Client: The target is a bacterial GNAT family N-acetyltransferase: MSAPDKSTWLSVDGDRLVGFAQLRWGAAPRCVPASSPGEIQRLYVVADWHGRGVAHELMNTCIDDLKRRGSDVVWLGVWERNPRAIAFYRKFGFVEVGEHVFPLGRDPQRDIVMMRALTR

My starting binder is a nanobody: QVQLQESGGGLVQAGSSLRLACAATGSTDGPDAMGWYRQAPGKQRGMVAIIYIVGVTEYADSVKGRFTISRDNAKNTVYLQMNSLKPEDTATYYCHAKYGGGAYGRGPPTDYWGQGTQVTVSS

Predicted starting complex, target first:
Amino acid sequence: MSAPDKSTWLSVDGDRLVGFAQLRWGAAPRCVPASSPGEIQRLYVVADWHGRGVAHELMNTCIDDLKRRGSDVVWLGVWERNPRAIAFYRKFGFVEVGEHVFPLGRDPQRDIVMMRALTR
Amino acid sequence: QVQLQESGGGLVQAGSSLRLACAATGSTDGPDAMGWYRQAPGKQRGMVAIIYIVGVTEYADSVKGRFTISRDNAKNTVYLQMNSLKPEDTATYYCHAKYGGGAYGRGPPTDYWGQGTQVTVSS
């Protein structure tokens, strides 16, 4: 069995999905210096469950999984005009290290690239 | 610039089946969720089925057991298999796609809607 290059975590209330996260192991942007980077590709919380700790629990699960898999750095992209999400990531020790143009549509959008060390 | 292309509607007799399809084009990442909503004349648009990119599904009570939503993530296409159709299923069916990953996602949160496809079920 080969090691997966993706990981999915679900948060549920009974049978109902309240959030999910997707991790990906692959190339990182040049602004992320790392030997074994891991990416939080998606962190989604259902709207009715915002502000109820779901994102916090998913983030802790992601960090634990990344450490268990041997990642030295975790990185992510977040929309530059999403200050709530940026503040959330800062509370988890992420720092801004660059930016990435988001090519969806004809109006390019800018994502901030954030990272956190996972050693120690 | 994401576009949703719906197909598969039509006129059928009660008890028949139909399969709707909706392809999302114009993005390299798939939407976080896709789904189907319907609106009968004089009524509000209501949820029929949702499928998240992680494969989890939700259904309106009125269609549970009769309708099945599925998703081909490689094609960013969602399908609605509608079995045991009833006259009360008559409506315009709209495809929906949600991008932007809730409150913590990449890119701006954005909802896209198809133009709708008519399903008419005669008794």

What does the site look like?

Consultant: Numbering runs sequentially along each chain. The binder's CDR1 meets target R42, CDR2 covers a hydrophobic patch around target L17 and F20, and CDR3 reaches target W79, F88 and D111. All structures and binding outcomes here are computed predictions, not experimental measurements.

Client: The first trial is I53M. Binder I53 rests against target F20 and R42. What happens to binding?

Consultant: Predicted binding decreases, so the starting sequence remains the working design. Methionine keeps both contacts, but neighbouring binder V54 loses target Q22, suggesting a disturbed CDR2 fit.

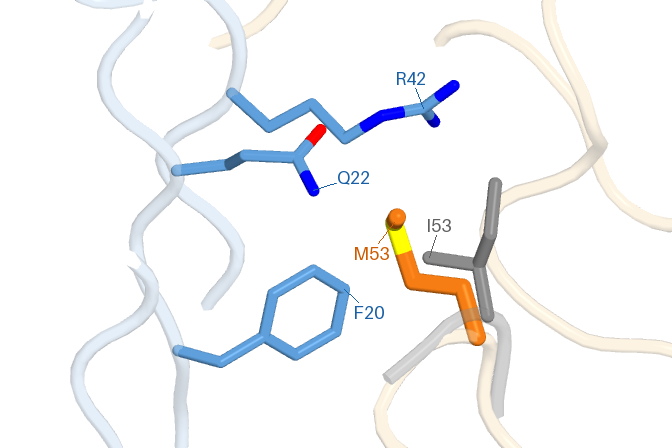
I53M near target F20, Q22 and R42, with the old side chain gray, the new orange and target residues blue. Throughout, dashed lines are the polar contacts of just the one model drawn; some don't hold up in repeat predictions, and the text doesn't count them.

Client: Binder A103 touches target H50 and makes a backbone hydrogen bond to N82. Binder R106 lies against target G77, near the similarly charged R24. Is A103L/R106S tolerated?

Consultant: Yes, with predicted affinity about unchanged, though it isn't adopted. Leucine adds target R84, and serine hydrogen-bonds to target D111, with no evident net benefit.

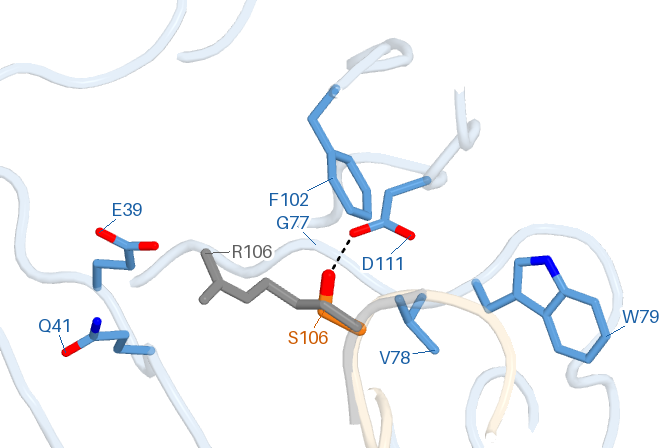
R106S near target G77 and D111.

Client: Keep, cut or indifferent on A103G/G107K? Besides that alanine, it replaces binder G107, whose backbone hydrogen-bonds to target D111.

Consultant: Indifferent; modelled binding is flat, and the working design stands. Lysine loses that bond and only grazes target W79. Binder G102 gains a hydrogen bond to target H50, and binder R106 a salt bridge to target D111, so gains may offset losses.

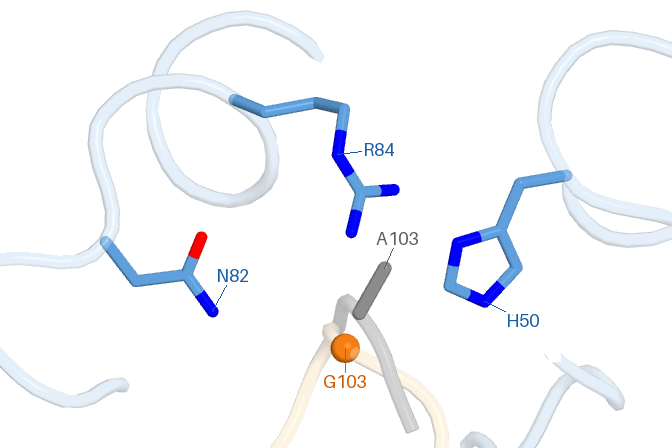
A103G near target H50, N82 and R84.

Client: Up, down or flat for Y104W? Binder Y104 sits among target L43, V45, A55, A85 and F88.

Consultant: Flat in the prediction, so tyrosine stays. Tryptophan retains those contacts and the backbone hydrogen bond to target Y89, and adds target R84. This hydrophobic pocket apparently accepts either aromatic.

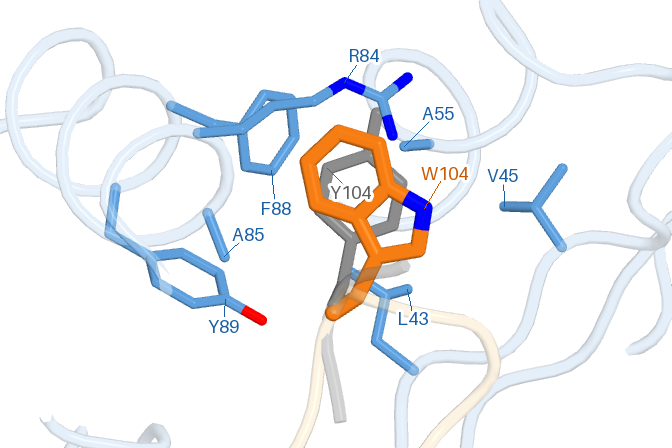
Y104W among target L43, V45, R84 and F88.

Client: Suppose I introduce R106T/G107A, where the binder meets target G77 and D111. What happens?

Consultant: Computed binding decreases. Threonine still touches target G77, while alanine trades the D111 hydrogen bond for contact with target F102. That may be a poor exchange, but neither mutation is isolated.

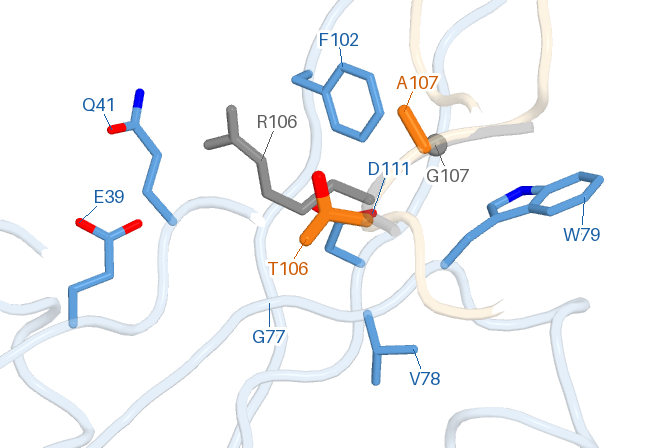
R106T/G107A near target G77, F102 and D111.

Client: Binder D32 forms a salt bridge with target R42 and touches Y44, while binder R106 meets target G77. Is D32G/R106N tolerated?

Consultant: No, predicted affinity falls sharply. Asparagine retains target G77, but glycine makes no lasting contact. Losing the charge pair is a likely cause, though R106N may contribute.

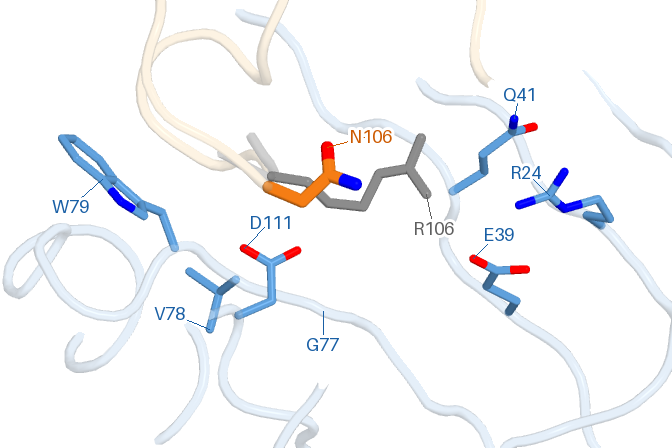
R106N near target R24, E39 and G77.

Client: What's your call on V54A/P109G? Binder V54 nestles against target T8, L10, F20 and Q22, and binder P109 against target W79.

Consultant: Cut; predicted binding is far worse. No reliable pose emerges, so new contacts can't be read. Trimming nonpolar side chains from two loops plausibly removes too much packing.

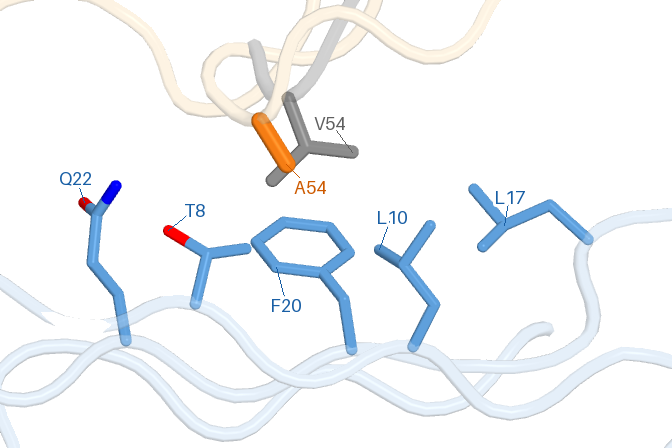
V54A near target T8, L10, F20 and Q22.

Client: Binder A33 has no consistent target contact. Up, down or flat for A33V?

Consultant: Up, by prediction, and A33V joins the working design. Valine reaches target Y44, probably because its extra methyl groups close a gap beside the ring.

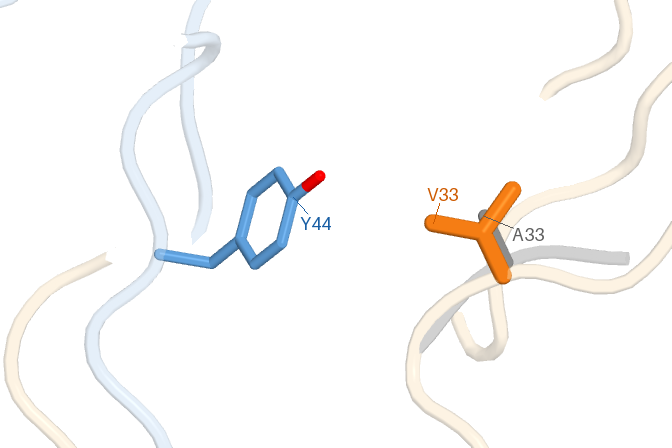
A33V beside target Y44.

Client: Binder Y52 now touches target L17 and Y44. What happens with Y52W?

Consultant: Expected binding stays put, and tyrosine remains. Tryptophan adds target F20 and V46, but the existing ring may already cover enough of this patch.

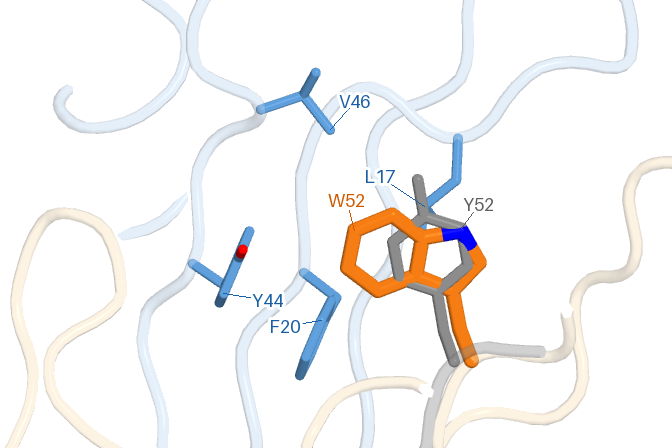
Y52W near target L17, F20, Y44 and V46.

Client: Is D32S/G102L tolerated? Binder D32 pairs with target R42, and binder G102 just brushes target H50.

Consultant: No, modelled affinity drops. Leucine rests on target H50 and serine retains target Y44, but the salt bridge disappears. That again points to the aspartate's charge, although another mutation accompanies its loss.

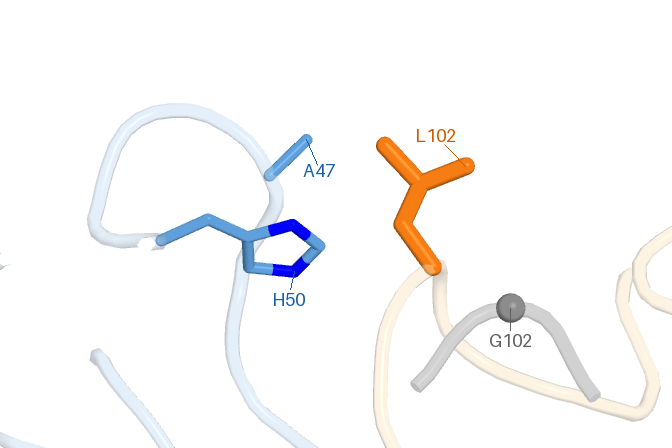
G102L near target A47 and H50.

Client: Keep, cut or indifferent on V54F, at the binder valine contacting target T8, L10, F20 and Q22?

Consultant: Cut; computed binding worsens greatly. Phenylalanine misses target L10, binder D32 and Y52 lose target Y44, and binder G105 loses its backbone hydrogen bond with target W79. The bulky ring seems to shift the wider interface.

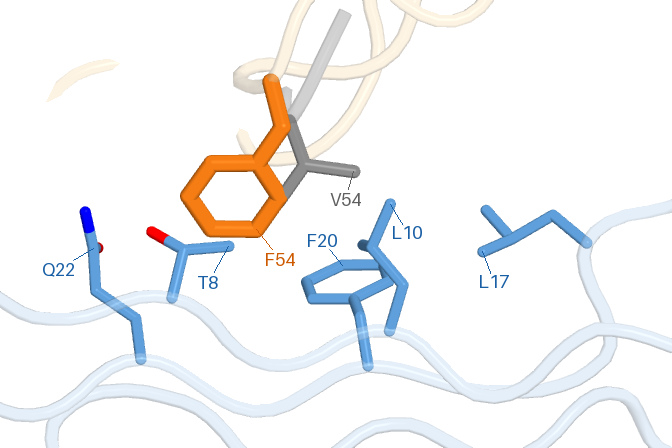
V54F near target T8, L10, F20 and Q22.

Client: Binder K98 skims target Y44, and binder G107 hydrogen-bonds to target D111. Which way does K98G/G107L move binding?

Consultant: Down, in the prediction. Glycine makes no stable contact, while leucine meets target F102 and L104 but gives up the D111 bond. Binder Y99 and R106 also gain packing, which perhaps cannot repay the lost bond or a loosened CDR3 base.

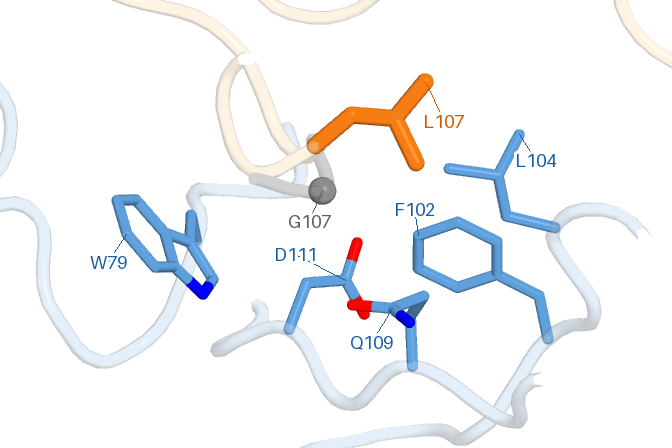
G107L near target F102, L104 and D111.

Client: What happens with Y52F, which removes the hydroxyl from the binder ring touching target L17 and Y44?

Consultant: Predicted binding holds level, and the mutation isn't carried forward. Phenylalanine adds target F20 and V46, and binder E58 gains a salt bridge with target R16. The hydroxyl appears dispensable.

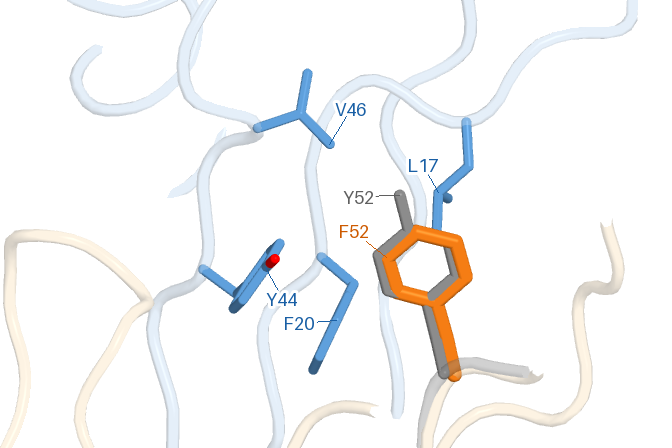
Y52F near target L17, F20, Y44 and V46.

Client: Is Y52D tolerated at that same contact with target L17 and Y44?

Consultant: No, expected affinity falls steeply, with no dependable bound arrangement. A short, charged side chain probably suits this hydrophobic surface much less than an aromatic ring does.

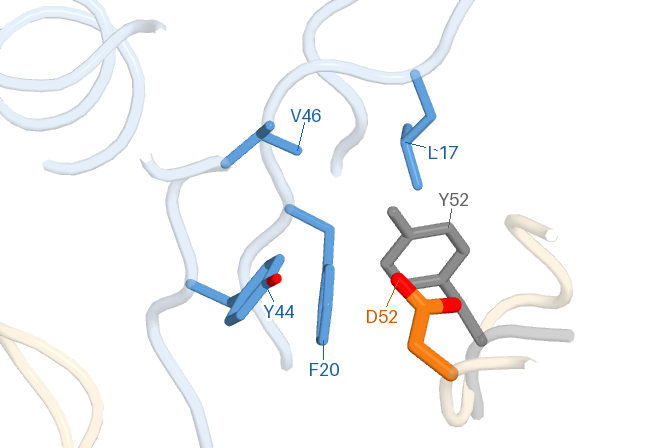
Y52D near target L17, F20, Y44 and V46.

Client: Your call on Y52I/R106E? Binder Y52 touches target L17 and Y44. Binder R106, still near target R24, now forms a salt bridge with target E39 and contacts G77 and D111.

Consultant: Cut; modelled binding is much worse. Isoleucine touches only target F20, while glutamate loses the salt bridge and sits near the negative target D111. Both ring loss and charge repulsion could contribute.

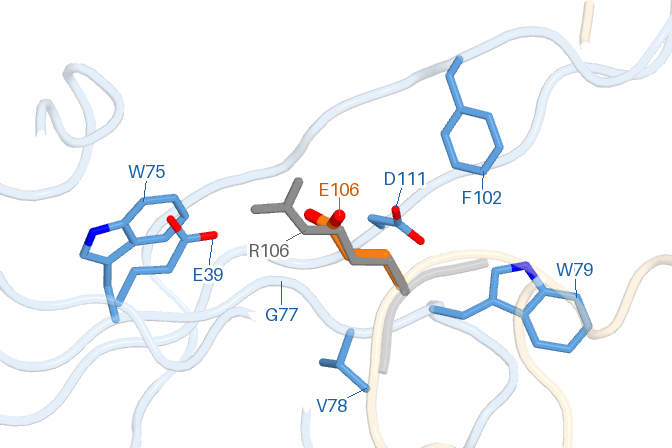
R106E near target E39, G77 and D111.

Client: Up, down or flat for A103G alone? Binder A103 hydrogen-bonds through its backbone to target N82.

Consultant: Predicted binding goes up, and A103G enters the working design. That bond persists, and binder G102 gains one to target H50, perhaps because glycine lets the backbone settle closer. Earlier, G107K may have masked this benefit, though that variant also lacks A33V.

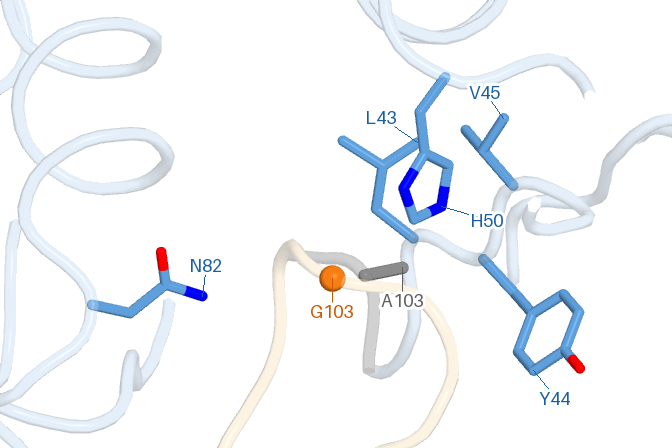
A103G near target V45, H50 and N82.

Client: Binder G30 makes a backbone hydrogen bond to target R42, and binder T57 has no regular contact. What happens with G30S/T57A?

Consultant: Computed binding increases, so both join the working design. Serine only grazes target R42, alanine makes no steady contact, and binder D29 loses a salt bridge with target R24. These contacts don't explain the gain, and neither mutation can take individual credit.

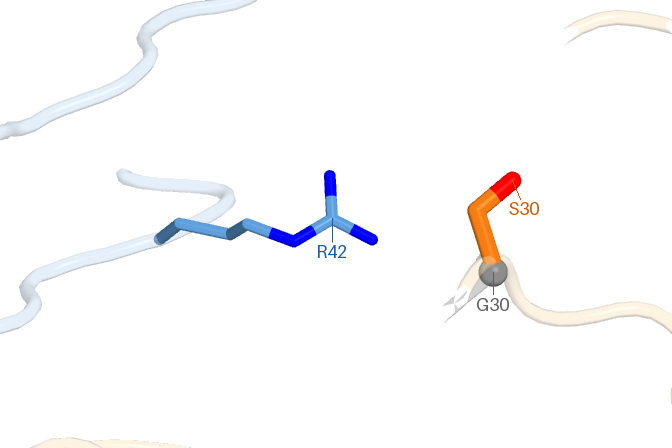
G30S beside target R42.

Client: Which design is best overall?

Consultant: The one carrying G30S/A33V/T57A/A103G, predicted to bind far better than the start, with a confidently modelled interface: QVQLQESGGGLVQAGSSLRLACAATGSTDSPDVMGWYRQAPGKQRGMVAIIYIVGVAEYADSVKGRFTISRDNAKNTVYLQMNSLKPEDTATYYCHAKYGGGGYGRGPPTDYWGQGTQVTVSS

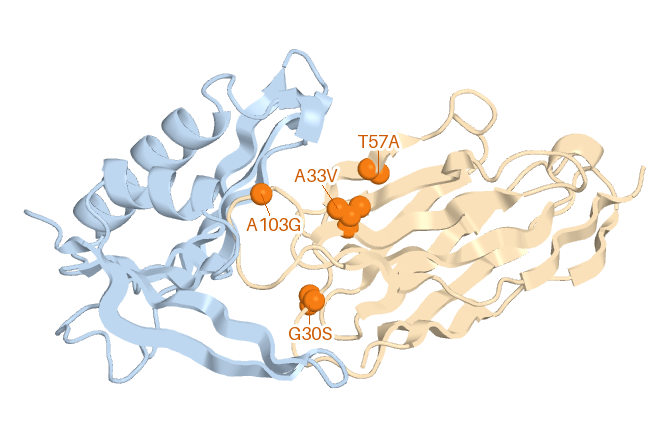
The final complex, with the target pale blue, the binder pale orange and side chains differing from the start as orange spheres.

Client: What does this target want from a binder?

Consultant: In CDR1, the predictions favor binder D32 pairing its negative charge with target R42, and V33 against target Y44. In CDR2, they favor an aromatic at binder position 52, with branched I53 and compact V54 on the patch around target F20.

In CDR3, they accept tyrosine or tryptophan at binder position 104 in the hydrophobic pocket, and favor glycine at 103, within a glycine-rich stretch that hydrogen-bonds through its backbone. Binder P108 and P109 rest on target W79. Binder R106 pairs with target E39, although serine is tolerated alongside A103L.

The predictions argue against aspartate at binder position 52, methionine at 53 and a bulky ring at 54. Less certainly, since the evidence comes from paired mutations, they also disfavor neutralizing D32, trimming V54 and P109 together, making 106 acidic, or exchanging G107's hydrogen bond for hydrophobic contact.